The target is a bacterial phosphate transport regulator, a distant homolog of PhoU.

Target sequence: MAFKNKKDRFASLLHDIAVNLREGANFFASFNINSIDDLHIFSDKIKEYETTGDTMVHKIIMELNDAFITPIEREDMLELTNRLDDIMDGLEETAFSLEICQITHYDDYMVKLIEAIQSSTVEIERAVDLVFDKN

Starting nanobody, numbered sequentially along the chain: EVQLVESGGGLVQPGGSLRLSCAASGRTSGILQMGWFRQAPGKGRELVASILTEDDGTYYPDSVEGRFTISRDNAKRMVYLQMNSLRAEDTAVYYCAALVRLRRFRLKDYWGQGTQVTVSS

Predicted starting complex, target first:
């Protein structure tokens, strides 16, 4: 079997995680909450994005063991996974806050949080592209 | 938090052997991978052996394949590097490293202080 170079495989895995989280952030931005039942649906959907991300992290761990990469490249990839965790924390924090406060209308603070999360997903997709381009 | 302490470095003649040990302490249940890296003067740090805690799968670069063996004793929280047929080119500071999952996507490498291996007549 012929695999692409190791950076291509890492970049692909990180890109998939970033896309998954960007889809979660976009779901946040577009979901209309009109009732308490909608808050539960919203929280369940956010959990699905988290679960999908966990599966992808496992693949990264397997690749880190199978590939010879420099410690600098390894550090960069671990930093990106930490940034992805920060995004997931934001999604979960927002979902939790909406449920506890039974908020069915986004105020200016919530809009700013959602926009920050969306911006962070775009930033990480750009960072993954930069790591790949360093080949 | 994980602490790693290496031992077993020293001076050895070409063709000789050394066994490095690394003791892990702290929150070791999150360790996903252990490894040995080395750094020769004026060079970058490079991986020489790694092992997954899930299935004990190992990896070695060509430069040490067949000469170095990584092994693990989970009960003692130890990882070892058996280095045989040592060459002058193996002279370096050797570092133990652990990849730890702190949560979900948050991964972190922990490093030991390093132990010097010198191969010289």
């Amino acid at each position: 079997m012929a695999f692409k170079n190791k950076k291509d495989r890492f970049a692909s895995l990180l890109h998939d995680i970033a896309v998954n989280l960007r889809e979660g952030a976009n779901f946040f931005a577009s979901f209309n909450i009109n009732s308490i039942d909608d808050l539960h649906i919203f929280s369940d959907k956010i959990k699905e994005y988290e679960t999908t991300g966990d599966t992808m992290v496992h693949k990264i761990i397997m690749e880190l063991n199978d590939a010879f990469i420099t410690p600098i490249e390894r550090e960069d990839m671990l930093e990106l996974t930490n940034r992805l965790d920060d995004i997931m924390d934001g999604l979960e924090e927002t979902a939790f806050s909406l449920e506890i406060c039974q908020i069915t209308h986004y105020d200016d603070y919530m809009v700013k949080l959602i926009e920050a999360i969306q911006s962070s997903t775009v930033e990480i997709e750009r960072a993954v592209d930069l790591v790949f381009d360093k080949n | 938090e994980v602490q790693l302490v290496e031992s077993g470095g020293g001076l050895v003649q070409p063709g000789g052997s050394l066994r490095l040990s690394c003791a892990a302490s702290g929150r070791t249940s999150g360790i996903l991978q252990m490894g040995w890296f080395r750094q020769a003067p004026g060079k970058g740090r490079e991986l020489v052996a790694s092992i997954l805690t899930e299935d004990d799968g190992t990896y070695y670069p060509d430069s040490v394949e067949g000469r170095f063996t990584i092994s693990r004793d989970n009960a003692k929280r130890m990882v070892y590097l058996q280095m045989n047929s040592l060459r002058a080119e193996d002279t370096a500071v050797y570092y133990c490293a652990a990849l730890v999952r702190l949560r979900r996507f948050r991964l972190k490498d922990y490093w030991g202080q390093g132990t010097q291996v010198t191969v010289s007549s």

All structures and effects here come from comparing predicted interfaces, not from measurement.

## Variant 1: D109→Q

The binder's D109, in CDR3, forms a salt bridge with target R74 and touches L78. The mutation D109→Q lowers predicted affinity, so the starting design remains the parent sequence. No reliable pose emerges, but neutral glutamine presumably misses the attraction to R74.

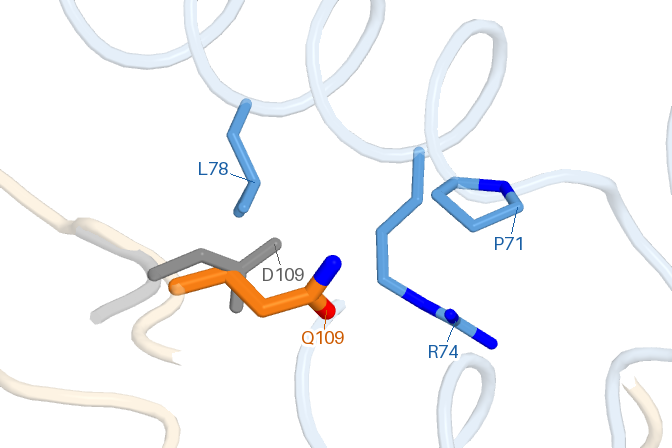
D109→Q near target P71, R74 and L78, with the old side chain gray, the new one orange and target residues blue. In every panel, a dashed line is a polar contact in that particular model; a bond that most other predictions lack is treated as absent in the text.

## Variant 2: F105→L and D109→T

CDR3's F105 nestles among target helix residues including L21, V57, L84 and M88, while D109 pairs with R74. With F105→L and D109→T, the modelled grip loosens. The pose is uncertain, and either the lost ring or the lost charge could be responsible.

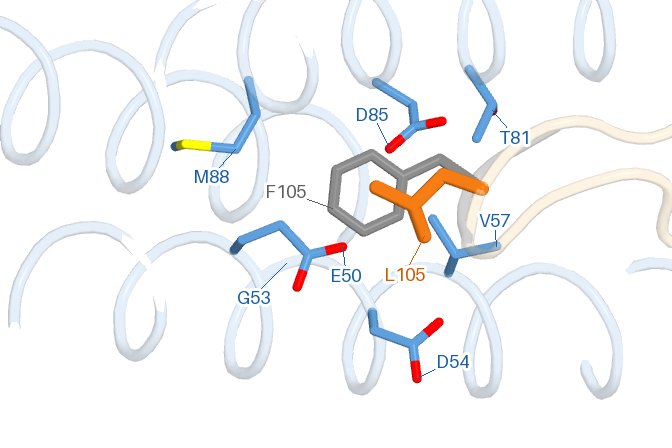
F105→L among target D54, V57, D85 and M88.

## Variant 3: R106→L

R106, also in CDR3, makes salt bridges with target D85 and D86. Carrying R106→L, the predicted complex appears less stable than the parent's. There is no dependable pose, though leucine is probably a poor partner for these acidic side chains.

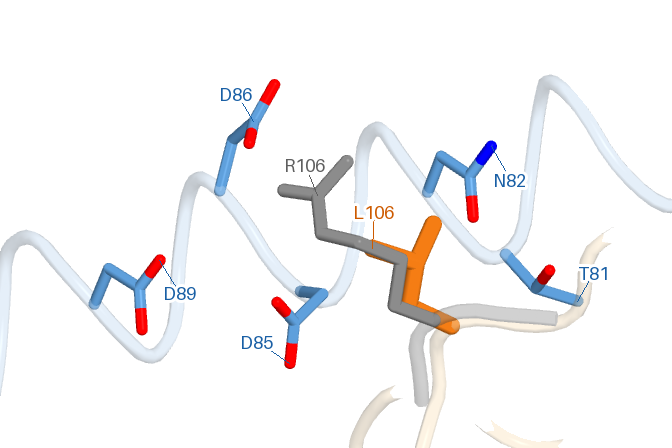
R106→L, overlaid on the parent's pose, near target N82, D85 and D86.

## Variant 4: Y59→K

In CDR2, Y59 rests against F68 in a target loop. Y59→K raises predicted affinity, and this variant becomes the parent sequence. Lysine keeps the F68 contact, while binder P61 newly reaches F68 and W111 reaches target P71. The gain may reflect a better seating of the framework.

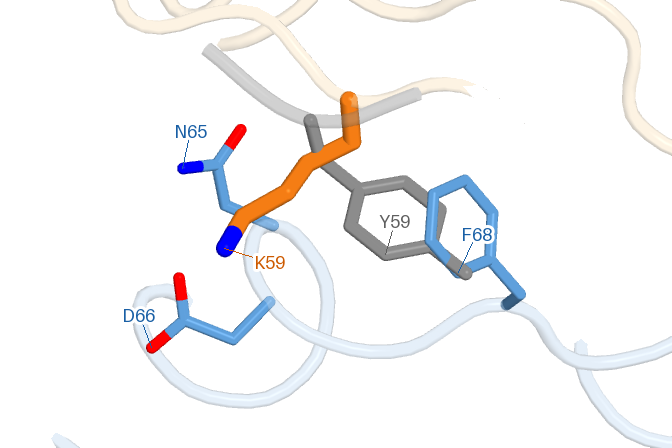
Y59→K beside target N65, D66 and F68.

## Variant 5: L52→Q and R106→T

CDR2's L52 lies against target M62 and N65; R106 now touches N82 and pairs with D86. With L52→Q and R106→T, the predicted grip loosens sharply, and the parent stays. No trustworthy pose separates the loss of a nonpolar contact from that of a salt bridge.

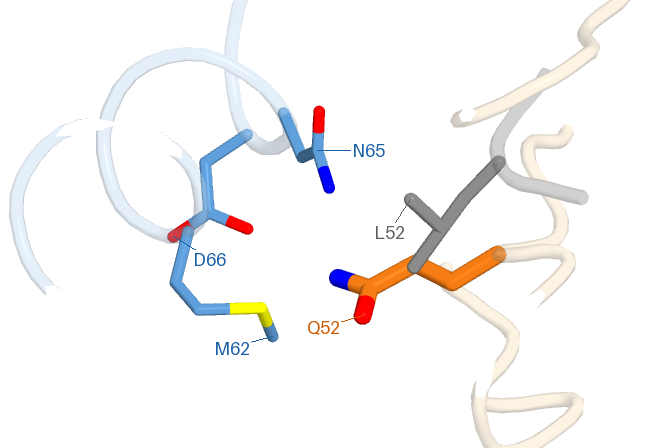
L52→Q beside target M62, N65 and D66.

## Variant 6: L52→F

Here L52, the neighbour of target M62 and N65, changes alone. Carrying L52→F, the modelled complex appears far less stable. Its geometry is unresolved, but since phenylalanine is also hydrophobic, this site probably cares about size and shape.

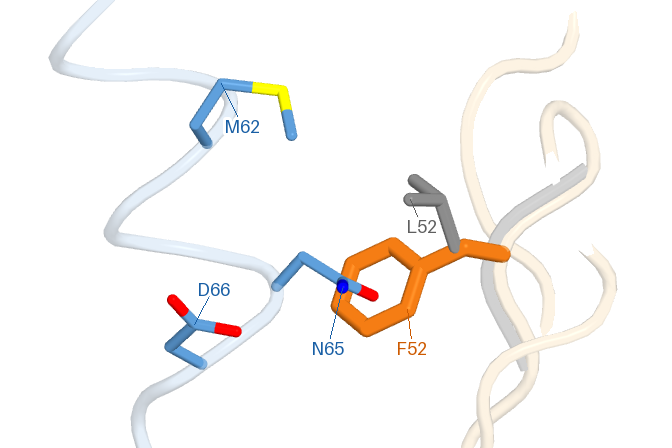
L52→F, overlaid on the parent's pose, near target M62 and N65.

## Variant 7: R103→Q and F105→M

In the parent's CDR3, R103 only grazes target D85, while F105 contacts V57, L84, D85 and M88. Together, R103→Q and F105→M greatly lower predicted affinity. The model cannot place the binder convincingly. Flexible methionine may fill the site less well than a ring, though the lost charge could also matter.

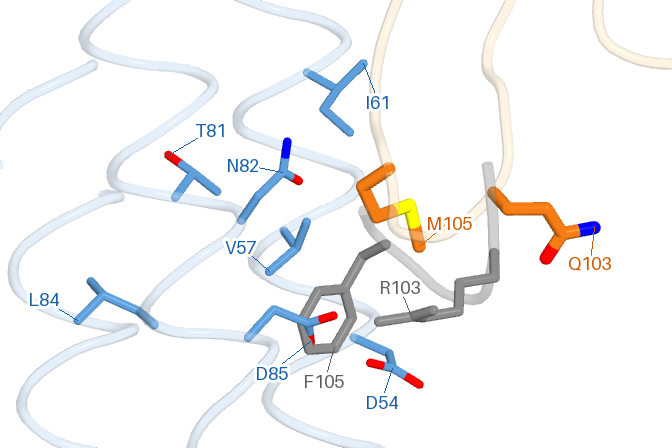
F105→M and R103→Q near target V57, L84 and D85.

## Variant 8: L52→I and K59→N

L52 meets target M62 and N65, and K59 meets F68. With L52→I and K59→N, the computed grip loosens. No firm pose is available to show whether isoleucine's different branching or asparagine's shorter, uncharged side chain is the cause.

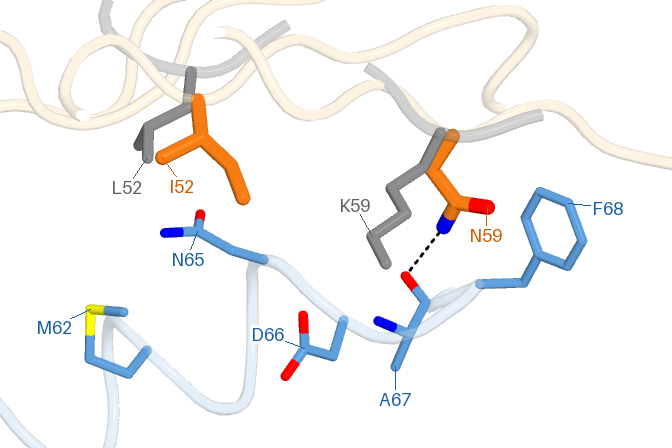
K59→N and L52→I near target M62, N65 and F68.

## Variant 9: Q33→N and L107→F

CDR1's Q33 hydrogen-bonds to target N65 and R74. CDR3's L107 touches L78, and its backbone bonds to N82. Carrying Q33→N and L107→F, the predicted complex appears less stable. The pose is unclear; asparagine may fall short of its partners, or phenylalanine may crowd the helix.

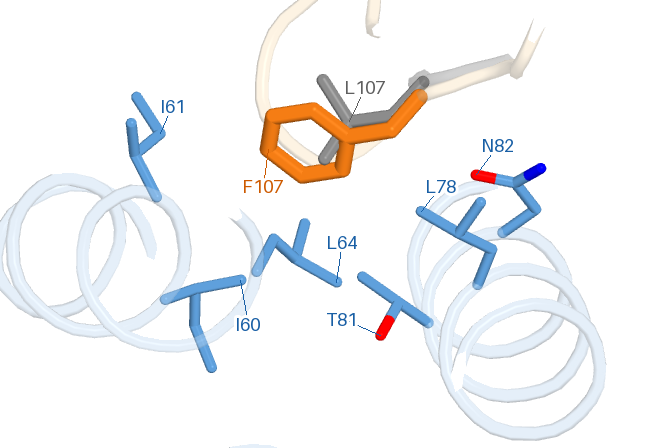
L107→F near target I61, L78 and N82.

## Variant 10: F105→L

Now F105, set among target V57, L84, D85 and M88, changes alone. F105→L lowers predicted affinity. Although no reliable pose results, the comparison suggests that hydrophobicity is insufficient and that the site needs more bulk or a flat ring.

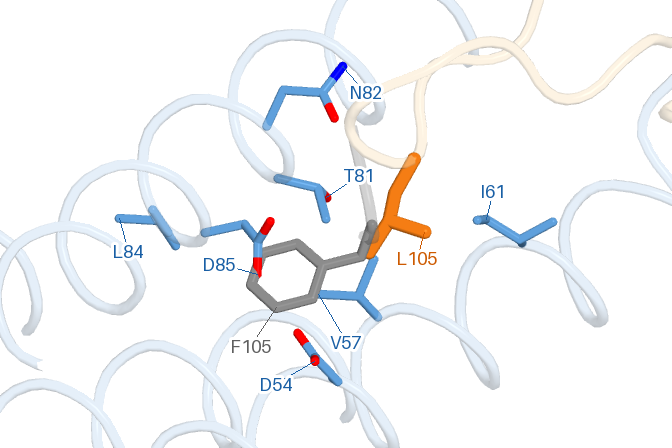
F105→L near target V57, L84 and D85.

## Variant 11: L99→P

L99, near the start of CDR3, leans on target L78. With L99→P, the modelled grip loosens severely. The binder has no settled placement. Proline offers less reach and constrains the backbone, so it may disturb the whole loop.

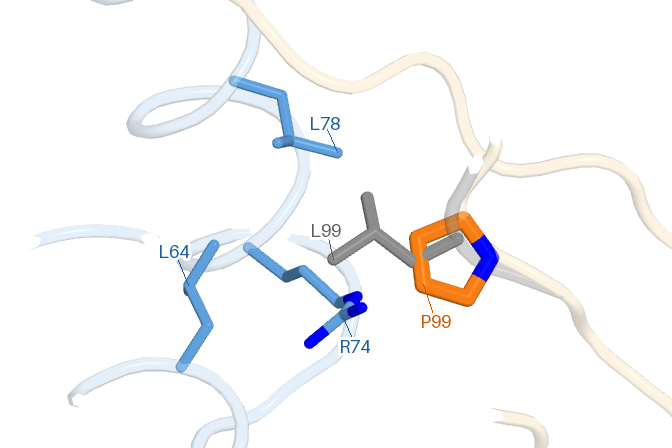
L99→P, overlaid on the parent's pose, near target R74 and L78.

## Variant 12: L52→I and L99→S

These leucines contact different target patches: L52 at M62 and N65, and L99 at L78. Carrying L52→I and L99→S, the computed complex appears much less stable. The pose is again doubtful. Small, polar serine plausibly leaves L78 uncovered, but the change at 52 may share the blame.

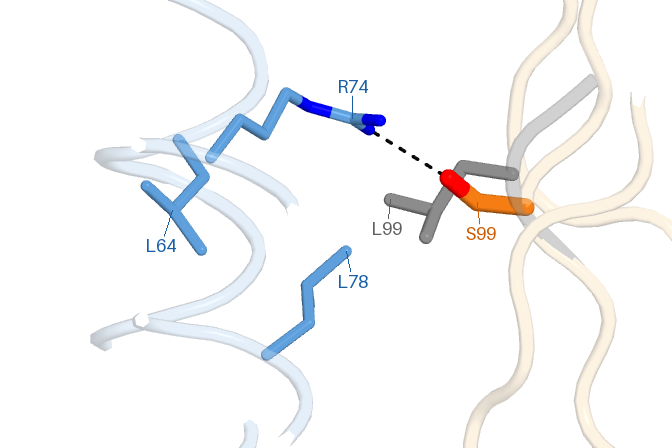
L99→S near target L64, R74 and L78.

## Variant 13: L99→E and R106→L

L99 covers target L78, while R106 contacts N82 and pairs with D86. L99→E with R106→L sharply lowers predicted affinity. No credible pose emerges. R106→L was already unfavorable alone in the starting design, and a charge beside nonpolar L78 may add to the cost.

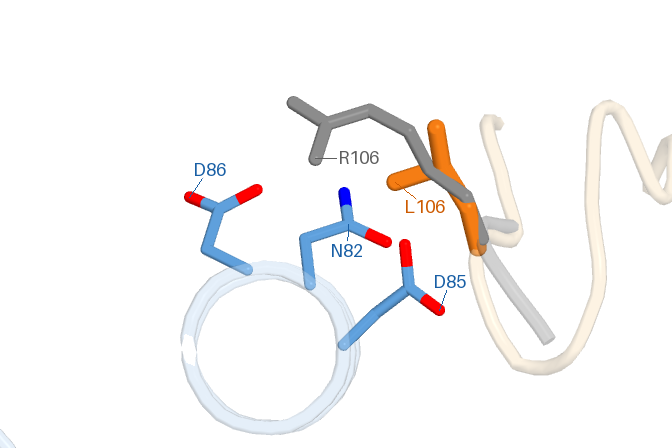
R106→L, overlaid on the parent's pose, near target N82, D85 and D86.

## Variant 14: Q33→A and R104→G

Q33 bonds to target N65 and R74, and CDR3's R104 forms salt bridges with D85, D89 and E92. With Q33→A and R104→G, the predicted grip loosens drastically, leaving the Y59→K design as parent. The pose is indeterminate. Both mutations strip away contacting side chains, and glycine may also make CDR3 floppier.

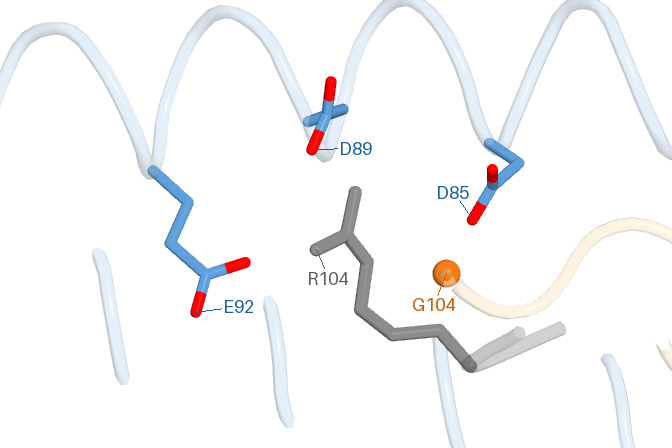
R104→G, overlaid on the parent's pose, near target D85, D89 and E92.

## Variant 15: F105→W

F105 occupies the site lined by target V57, L84, D85 and M88. Carrying F105→W, the modelled complex appears more stable, and this becomes the parent sequence. Tryptophan keeps those neighbours, extends to I17, L21, E50, G53 and D54, and bonds to D85 through its backbone. The larger ring probably fills space between the helices that phenylalanine and leucine leave open.

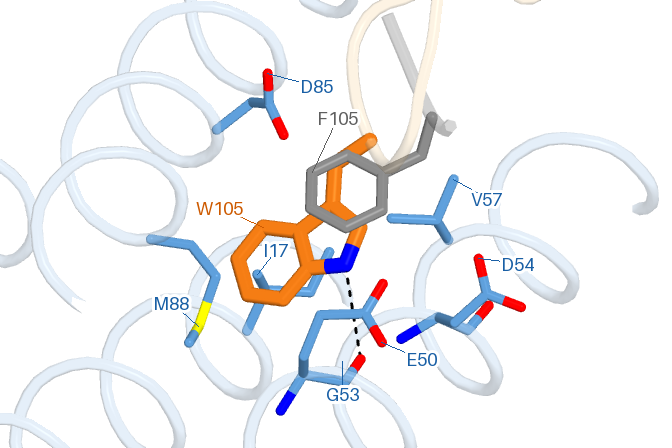
F105→W among target I17, E50, D54, V57 and M88.

## Variant 16: Q33→L and T58→S

Q33 touches target N65 and hydrogen-bonds to it and R74; CDR2's T58 has no consistent target contact. Q33→L with T58→S raises predicted affinity, and both are carried forward.

L33 lies against target L64 and N65, while S58 still lacks a stable contact. Binder S50 gains a bond to N65's backbone, R103 pairs with D85 and R104 touches M88, although R101 loses its salt bridge to D54. Leucine may supply nonpolar contact that asparagine and alanine cannot, but neither mutation is tested alone.

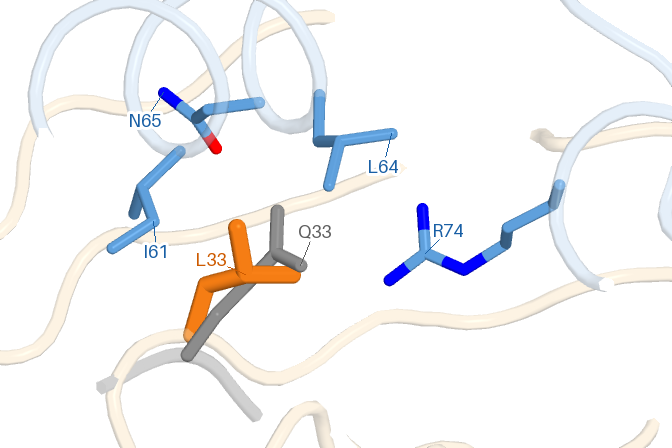
Q33→L near target L64, N65 and R74.

## Variant 17: L32→V and L99→I

CDR1's L32 touches target I61, and L99 now touches both I61 and L78. With L32→V and L99→I, the predicted grip tightens, and both mutations are kept.

V32 retains I61, while I99 contacts R74 and L78. Binder F37 reaches R74, and R101 regains its D54 salt bridge and bonds to that residue's backbone; R104 loses its D85 salt bridge and M88 contact. These branched, nonpolar replacements may adjust the fit while keeping the patch covered, though their contributions cannot be separated.

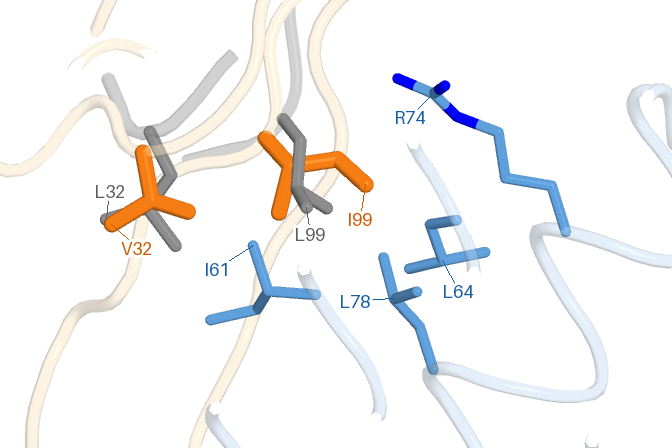
L99→I and L32→V near target I61, R74 and L78.

## What the predictions favor

The best design is variant 17, which carries L32→V, Q33→L, T58→S, Y59→K, L99→I and F105→W. It has a confidently modelled interface and is predicted to bind far better than the start.

Its sequence: EVQLVESGGGLVQPGGSLRLSCAASGRTSGIVLMGWFRQAPGKGRELVASILTEDDGSKYPDSVEGRFTISRDNAKRMVYLQMNSLRAEDTAVYYCAAIVRLRRWRLKDYWGQGTQVTVSS

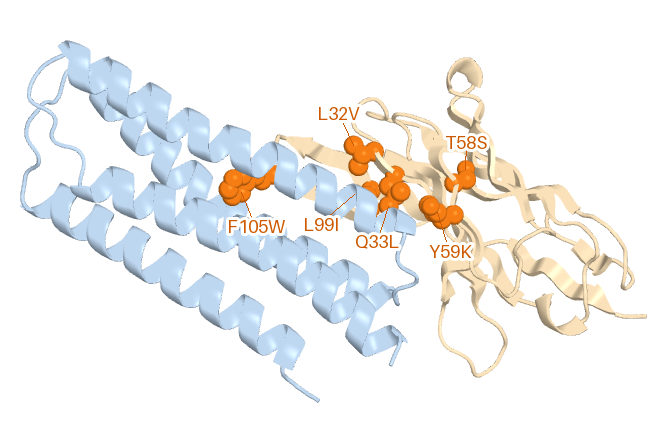
The final complex, with the target pale blue, the binder pale orange and side chains that differ from the start as orange spheres.

The predictions favor a large aromatic at binder position 105, with tryptophan reaching between the target helices to I17, V57, L84 and M88. Positive charge suits the surrounding acids: binder R101 pairs with D54, R103 with D85 and D89, R104 with E50 and D54, and R106 with D85 and D86. Target R74 instead prefers an acidic partner, supplied by D109.

Aliphatic side chains at binder positions 32, 33, 99 and 107 cover target I61, L64 and L78, although the gains there come from paired mutations. Leucine is favored at 52, beside target N65, and lysine at 59, where it ultimately forms a salt bridge with D66. Framework residues complete the interface at target F68 and P71.

The predictions argue against shrinking 105, removing the charge at 106 or 109, and placing phenylalanine at 52 or proline at 99. Paired mutations also suggest, less firmly, avoiding polar residues at 99 and keeping the arginines at 103 and 104.